# Nanobody variants against a Photobacterium DUF2750 domain-containing protein

Target, a DUF2750 domain-containing protein from Photobacterium: MTKLTADIQANKALFVTETQATNVVWSLRNEEGDWLSVASSEFEDSEVMPFWSNEADAKVQCADEWSEFQPSELPLDIFLEDWMITLVEDGVLVGLNWNESLEGAELEPSDVAKLYL

Starting nanobody (numbered sequentially, not by an antibody scheme): EVQLLESGGGLVQPGGSLRLSCAASGFINGLYGLSWVRQAPGKGPEWVSGIELIDGGTYYARSVEGRFTISRDNSKNTLYLQMNSLRAEDTAVYYCAKSLALKSKSRPRRFDHRGQGTLVTVSS

Predicted complex (target, then binder):
Amino acid sequence: MTKLTADIQANKALFVTETQATNVVWSLRNEEGDWLSVASSEFEDSEVMPFWSNEADAKVQCADEWSEFQPSELPLDIFLEDWMITLVEDGVLVGLNWNESLEGAELEPSDVAKLYL
Amino acid sequence: EVQLLESGGGLVQPGGSLRLSCAASGFINGLYGLSWVRQAPGKGPEWVSGIELIDGGTYYARSVEGRFTISRDNSKNTLYLQMNSLRAEDTAVYYCAKSLALKSKSRPRRFDHRGQGTLVTVSS
Repeated sequence: MTKLTADIQANKALFVTETQATNVVWSLRNEEGDWLSVASSEFEDSEVMPFWSNEADAKVQCADEWSEFQPSELPLDIFLEDWMITLVEDGVLVGLNWNESLEGAELEPSDVAKLYL
Repeated sequence: EVQLLESGGGLVQPGGSLRLSCAASGFINGLYGLSWVRQAPGKGPEWVSGIELIDGGTYYARSVEGRFTISRDNSKNTLYLQMNSLRAEDTAVYYCAKSLALKSKSRPRRFDHRGQGTLVTVSS
């Protein structure tokens, strides 16, 4: 059962709370080892990589056009210290805890770490 | 920043073999994939082969499958392309490229982070 709602700010706050408790982050990966990215809804010509703070919320998204993907985890420290830097370099935005309607925050990777201060 | 330097190109007869190398300097993690991309004179870039860094999976374009083998030496941070049974149509500048291991629904994979290339000429 998902805890995500229409309250985007609450979903973003939940991401921080849950990942601090578990020290893992989830995204979607296919059998070829590629992770999902999608076009930004807010910024023309930008890609977004979405992440979830628990497996069940990520699994909800693995249907229809995204059925090739499965939830895959990574350590929180790698997410914050390595992947955020990498995504900055390639101009990819970060989605946090998008709900079942794919609504949610899109952040610059440099702003994601600030949520944990 | 990752720097990529290709080597091993040259002139070879049809049916011959070459081994290309790509020396990487800098940190490369599992979010990236490494690929060989080639560009024949007057043509656009063509993806040739790729390797996923997180689990070592290898992939090939149909035009080279069975003839080319991609591999990586993690201890030397070096990517290789063993090219066998070379044909005239394999003539191109070969580039080693890094890209995020992302599957995008809206854009093809970008190869903006690539080296200077190494020329392979297959001719009698």

All structures and shifts in binding described here were computed predictions, not experimental observations.

## CDR3 at target W35 and E47

Round 1 applied L100->G + K103->N + S104->F to the binder's CDR3. L100 had rested against target D90, and S104 had hydrogen-bonded to target E47. K103 had paired its backbone with target W35 and S37, formed a salt bridge with E68 and touched F69. The variant scored below the starting design, which remained the incumbent. No reliable binding mode emerged, and the cost could not be divided among the changes.

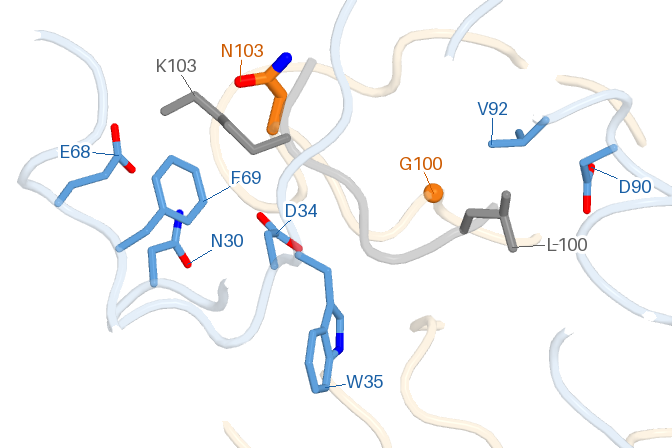
K103->N and L100->G overlaid on the earlier pose near target W35, E68, F69 and D90, with old side chains gray, new ones orange and target residues blue. Only one of the repeated predictions is pictured each time, with dashes for its possible hydrogen bonds; the description keeps to bonds found in a majority of the models.

Round 2 tested R107->Y, replacing an arginine that had contacted target D45 and E47 and hydrogen-bonded to the D45 backbone. Predicted affinity was lower than the incumbent's. The variant's placement was uncertain, but a flexible, positive side chain plausibly suited these acidic residues better than a neutral ring.

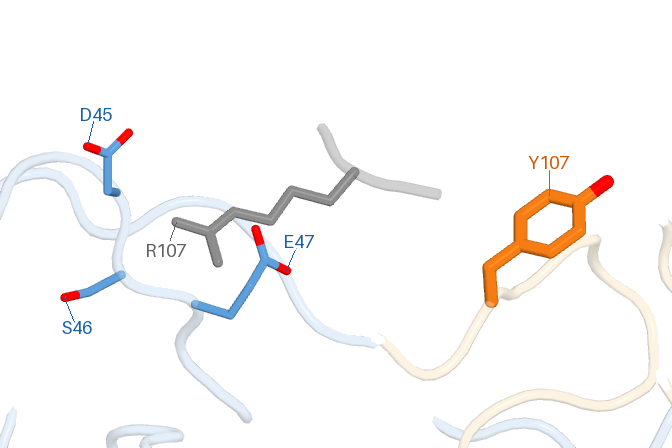
R107->Y overlaid on the earlier pose beside target D45, S46 and E47.

## The target helix and neighboring strands

Round 3 combined N29->R + G30->S + E52->D. In CDR1, N29 had touched target D82 and G30 had lacked a steady partner, while E52 in CDR2 had sat near the like charge of target D34. The variant scored above the start and became the incumbent. Binder R29 lay against D82 and I85 of the target helix and formed a salt bridge with E89. S30 hydrogen-bonded to target D82 and W83, and D52 paired with the target's own R29. Better charge matching and added hydrogen bonds probably helped, although no change was isolated.

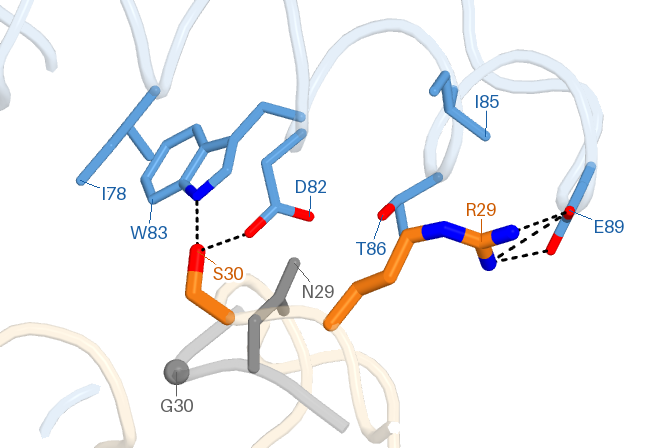
N29->R and G30->S with target D82, W83, I85 and E89.

Round 4 made the binder change R29->Y, at the residue contacting target D82, I85 and E89. Predicted affinity was far lower, and the complex could not be modelled with confidence. Losing the salt bridge may have contributed, but neutral asparagine had supported a defined pose, so the ring may also have fitted poorly.

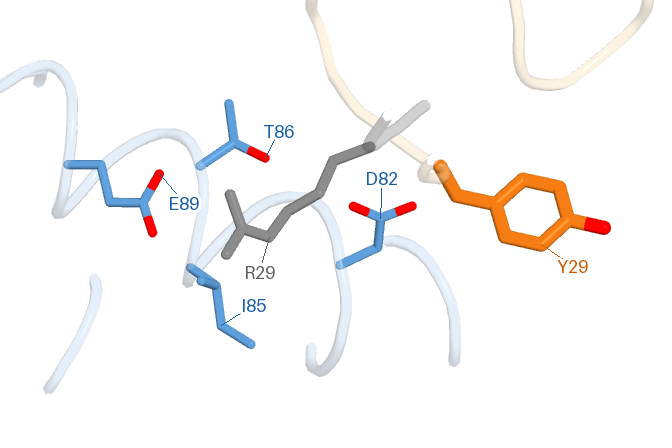
Binder R29->Y overlaid on the earlier pose near target D82, I85 and E89.

Round 5 introduced L102->F in CDR3, where leucine had nestled among target W35, S37, M49 and V92. The variant scored far below the incumbent and had no dependable pose. Because both side chains are hydrophobic, the likely problem was shape: this largely nonpolar pocket seemed unable to take a larger, rigid ring.

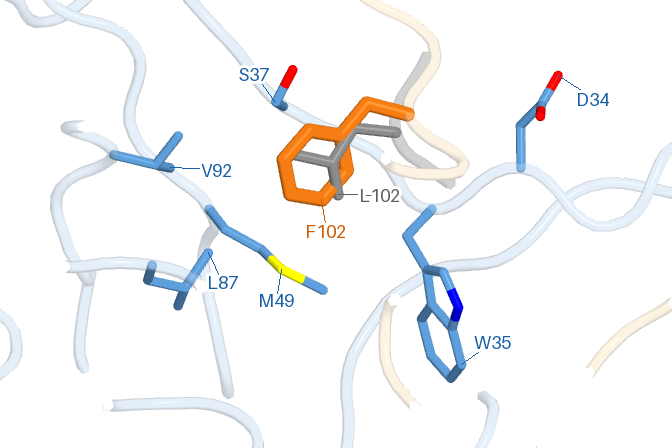
L102->F among target W35, S37, M49 and V92.

Round 6 tried S30->E + L31->A + K103->F. S30 had bonded to target D82 and W83, and L31 had covered target M49, W83, T86 and L87. K103 had engaged target W35, S37, E68 and F69. Predicted affinity was much lower, with no trustworthy geometry. Glutamate beside target D82 could have been repelled, and alanine would have buried less surface, but the individual effects were unresolved.

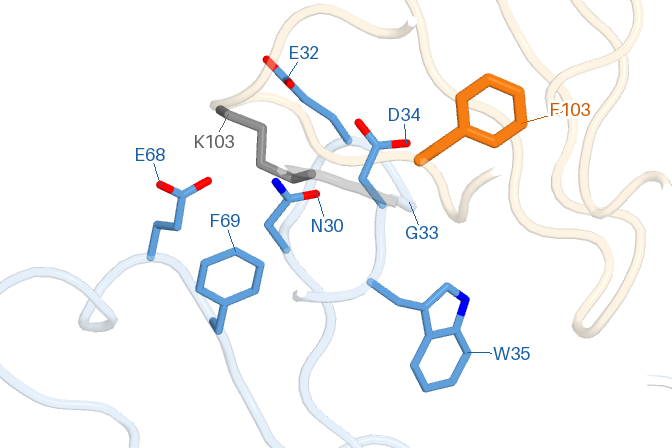
K103->F overlaid on the earlier pose near target W35, E68 and F69.

Round 7 brought together L31->W + L102->P + R109->N. L31 had lain against the target helix and M49, L102 had filled the pocket beside target W35, and R109 had formed a salt bridge with target D34. The variant scored far below the incumbent and could not be placed reliably. Crowding by tryptophan, backbone distortion by proline and loss of the charge pair were all possible causes.

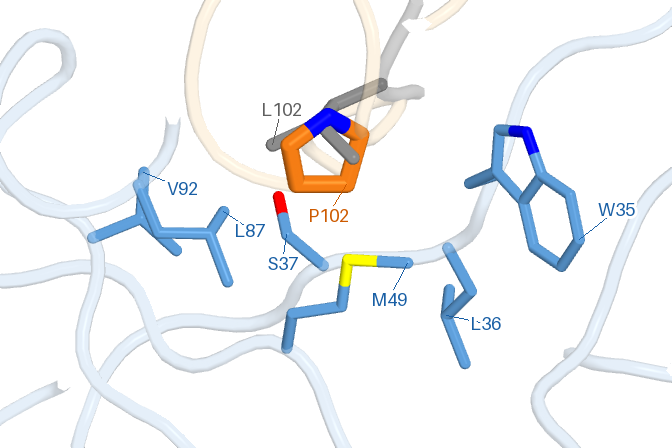
L102->P with target W35, S37, M49 and V92.

## The acidic patch around target E47

Round 8, still built on the round 3 design, tested S104->H at a serine that had hydrogen-bonded to target E47. Predicted affinity was lower. Histidine touched target V38, A39 and E47 and bonded to the A39 backbone, while binder Y32 and K105 gained contacts with target D90 and E65, respectively. However, binder S106 and R107 both lost hold of E47. The polar network around that glutamate appeared to be worth more than the added contacts.

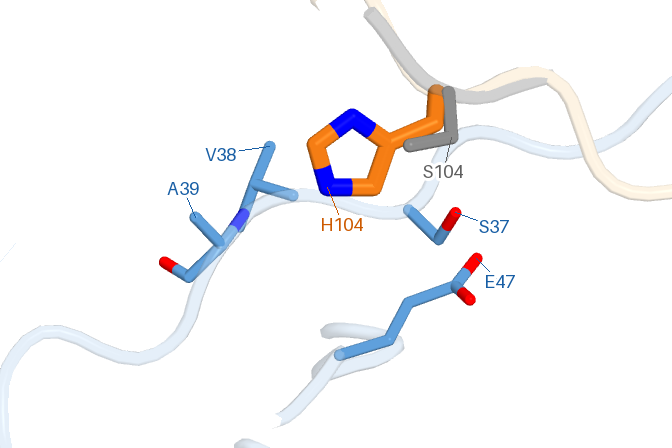
S104->H with target S37, V38, A39 and E47.

Round 9 repeated R107->Y on this incumbent, where arginine had bonded to the backbone of target D45 and leaned on E47. The variant scored below the incumbent. Tyrosine still touched E47 but made no bond to D45. Binder S106 also lost its bond to E47, and binder R29 its contact with target D82. As in round 2, the acidic patch seemed to prefer arginine.

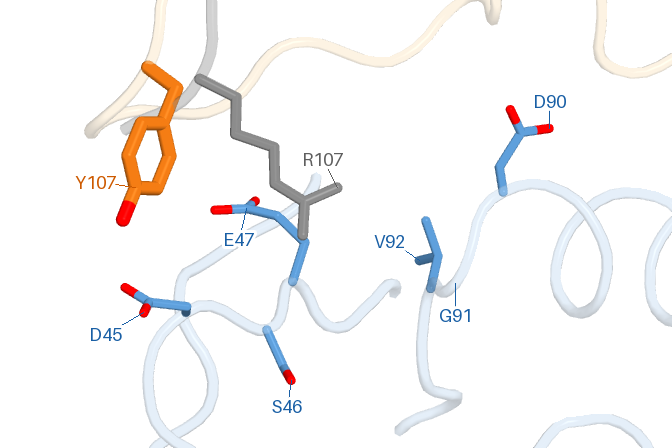
R107->Y with target D45, S46 and E47.

## The target W35 strand and its flanks

Round 10 applied L31->W + Y59->Q + K103->Q. L31 had contacted the target helix and M49, and K103 had engaged target W35, S37, E68 and F69. Y59 in CDR2 had hydrogen-bonded to target R29 and lain along E31, E32 and G33. Predicted affinity was far lower, and no convincing complex resulted. Tryptophan at position 31, shared with round 7, was a suspect, although either glutamine could have contributed.

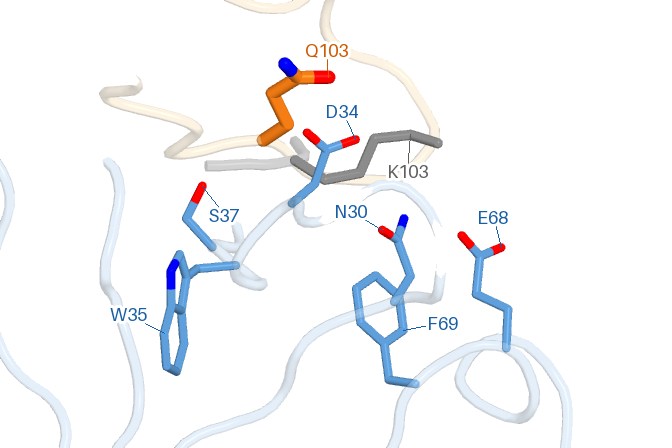
K103->Q with target W35, S37, E68 and F69.

Round 11 combined I54->F + A101->P + K103->F. I54 in CDR2 had touched target W83, and A101 had paired its backbone with target W35. K103 had held its backbone bonds, the salt bridge to target E68 and the contact with F69. The variant scored above the incumbent and replaced it.

F54 reached target W35 and L74 as well as W83, and P101 kept the backbone bond. F103 retained the strand pairing and F69 contact and added a bond from its backbone to target S37. Binder Y32 gained a hydrogen bond to target E89, while L31 left target M49. Broader hydrophobic packing and a stiffer loop may have outweighed the missing salt bridge, though no single change could be credited. The result also suggested that K103->F alone did not explain round 6.

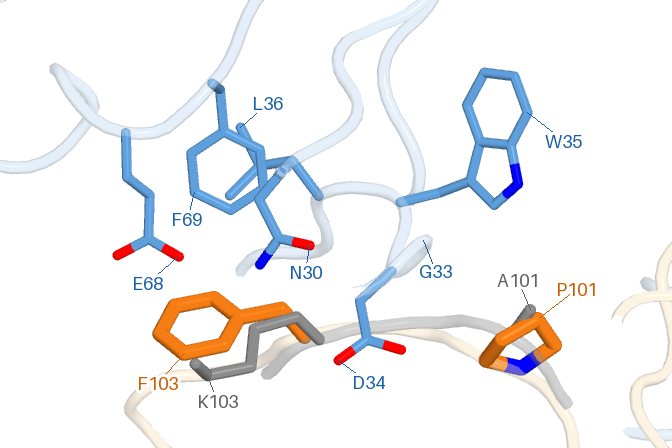
K103->F and A101->P with target W35, L36, E68 and F69.

Round 12 introduced S30->Y + D52->Y + P101->Y. S30 had bonded to target D82 and W83, D52 had paired with target R29, and P101 had bonded to the backbone of target W35. Predicted affinity was lower than the new incumbent's. Y30 and Y101 preserved the backbone bonds, and Y52 bonded to the backbone of target G33. The serine's side-chain bonds and the aspartate's salt bridge disappeared, probably without adequate compensation from the rings.

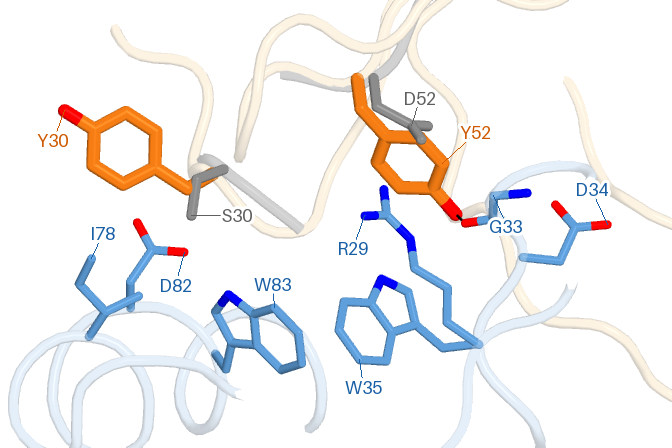
S30->Y and D52->Y with target R29, G33, D82 and W83.

Round 13 tested F54->I + L102->W + F103->H. F54 had spanned target W35, L74 and W83, L102 had occupied its pocket, and F103 had paired with the target strand and touched F69. The variant scored far below the incumbent, with its binding mode undetermined. An overfilled pocket would be consistent with round 5, although the other changes may also have cost packing.

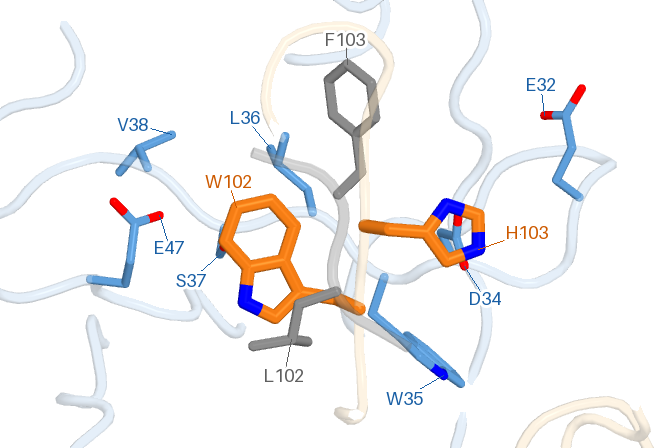
L102->W and F103->H overlaid on the earlier pose near target W35, L36 and S37.

Round 14 made the changes S30->I + F103->Q + R109->Y. S30 had bonded to target D82 and W83, F103 had engaged target W35, S37 and F69, and R109 had paired with target D34. Predicted affinity was much lower. I30 stayed against D82 with only its backbone bond, Q103 kept the strand pairing and F69 contact, and Y109 found no steady partner. Lost polar contacts at positions 30 and 109 offered a likely explanation, without excluding a cost at 103.

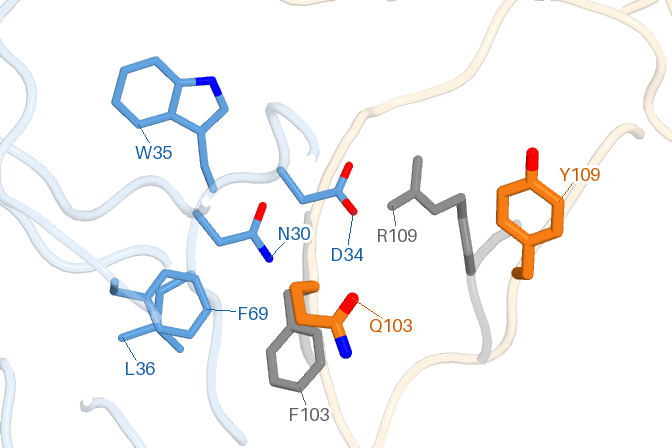
F103->Q and R109->Y with target D34, W35 and F69.

## CDR1 and CDR3 across the site

Round 15 tried L31->W + S104->H + R107->H. L31 had rested on target W83, T86 and L87, S104 had bonded to target E47, and R107 had formed salt bridges with target D45 and E47. The variant scored far below the incumbent. The binder shifted, bringing W31 against target P75 and I78, while H104 only grazed target S37 and V38 and H107 made no lasting contact. Binder R29 lost target I85 and E89, and S30 lost its backbone bond to D82. Tryptophan may have displaced CDR1 while the histidines loosened CDR3.

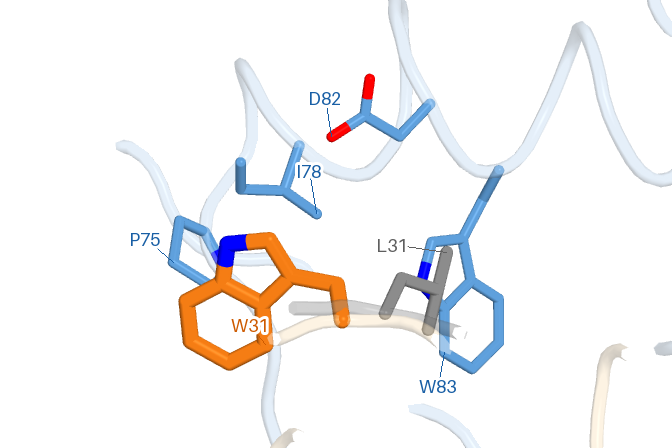
L31->W near target P75, I78, D82 and W83, with the old binder overlaid on the new pose.

Round 16 introduced G33->R in the binder's CDR1, where glycine had made no consistent target contact. Predicted affinity was higher, and the variant became the incumbent. R33 formed a salt bridge with target D34 and hydrogen-bonded to the backbone of target E32. Binder R110 also gained a salt bridge with target D90. The long, positive side chain apparently reached an acidic stretch without sacrificing existing contacts.

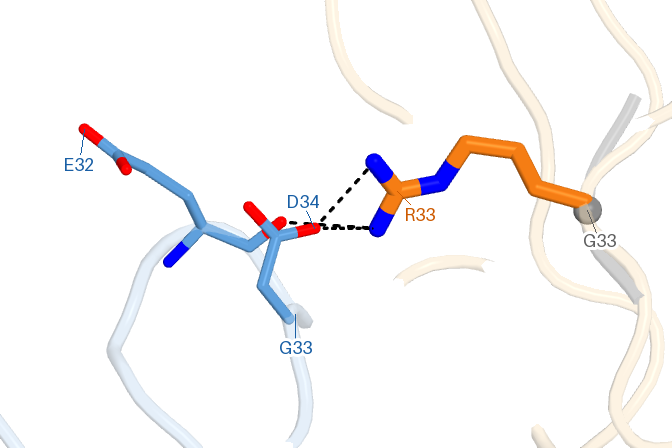
Binder G33->R with target E32, G33 and D34.

Round 17 tested P101->L at a residue whose only target contact had been a backbone bond to W35. The variant scored below the incumbent. Leucine kept that bond, so local contacts did not explain the result. Elsewhere, binder Y59 lost its contact with target G33, and K105 its salt bridge with target E65. Proline may therefore have helped by holding the loop in shape.

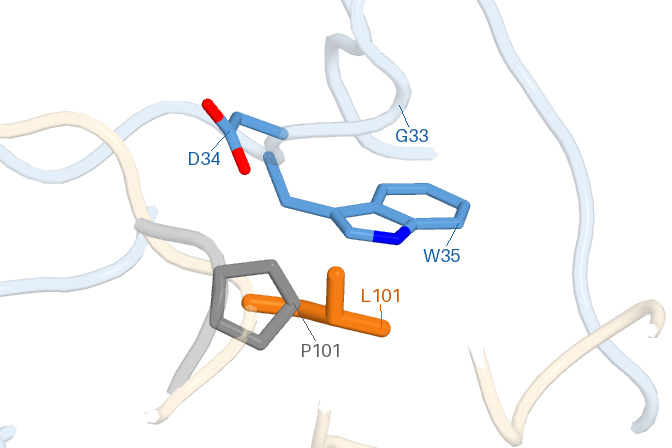
P101->L with target G33, D34 and W35.

## The whole interface

The best design was the round 16 variant, which carried N29->R + G30->S + G33->R + E52->D + I54->F + A101->P + K103->F. Its predicted affinity was far higher than that of the start, and its interface was modelled with confidence.

Final sequence: EVQLLESGGGLVQPGGSLRLSCAASGFIRSLYRLSWVRQAPGKGPEWVSGIDLFDGGTYYARSVEGRFTISRDNSKNTLYLQMNSLRAEDTAVYYCAKSLPLFSKSRPRRFDHRGQGTLVTVSS

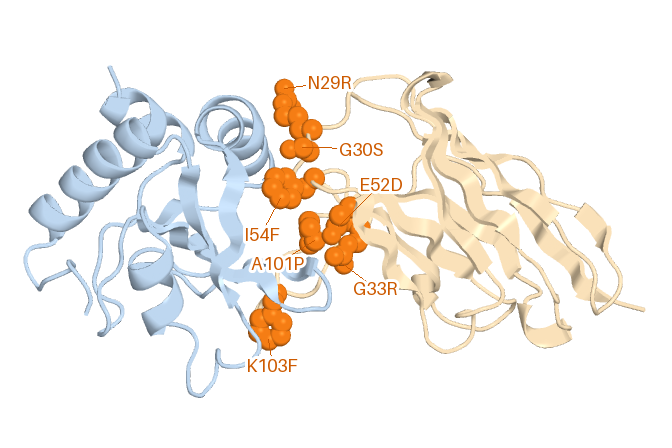
The whole final complex, with the target pale blue, the binder pale orange and side chains that differ from the start as orange spheres.

The predictions favored a binder whose CDR3 backbone paired with target W35 and S37 through positions 101 and 103, with leucine at 102 in the pocket lined by target W35, S37, M49 and V92. Proline was preferred to leucine at 101, and phenylalanine was accommodated at 103. Binder L31 and F54 supplied hydrophobic cover around target W83, although neither position was varied alone.

Around this core, the predictions favored positive charges and small hydrogen-bonding groups facing a mostly acidic surface. Single changes supported binder arginines at 29, 33 and 107, near target E89, D34 and E47, respectively, and serine at 104 beside target E47. Support for binder S30 at target D82 and W83, R109 at target D34, and D52 at target R29 came only from combined changes.

The predictions argued against aromatic residues at binder position 102, tyrosine at 29 or 107, and histidine at 104. Less directly, they disfavored tryptophan at 31 and the larger replacements for serine at 30. Added bulk tended to lower predicted affinity where it displaced a close fit or an established polar contact.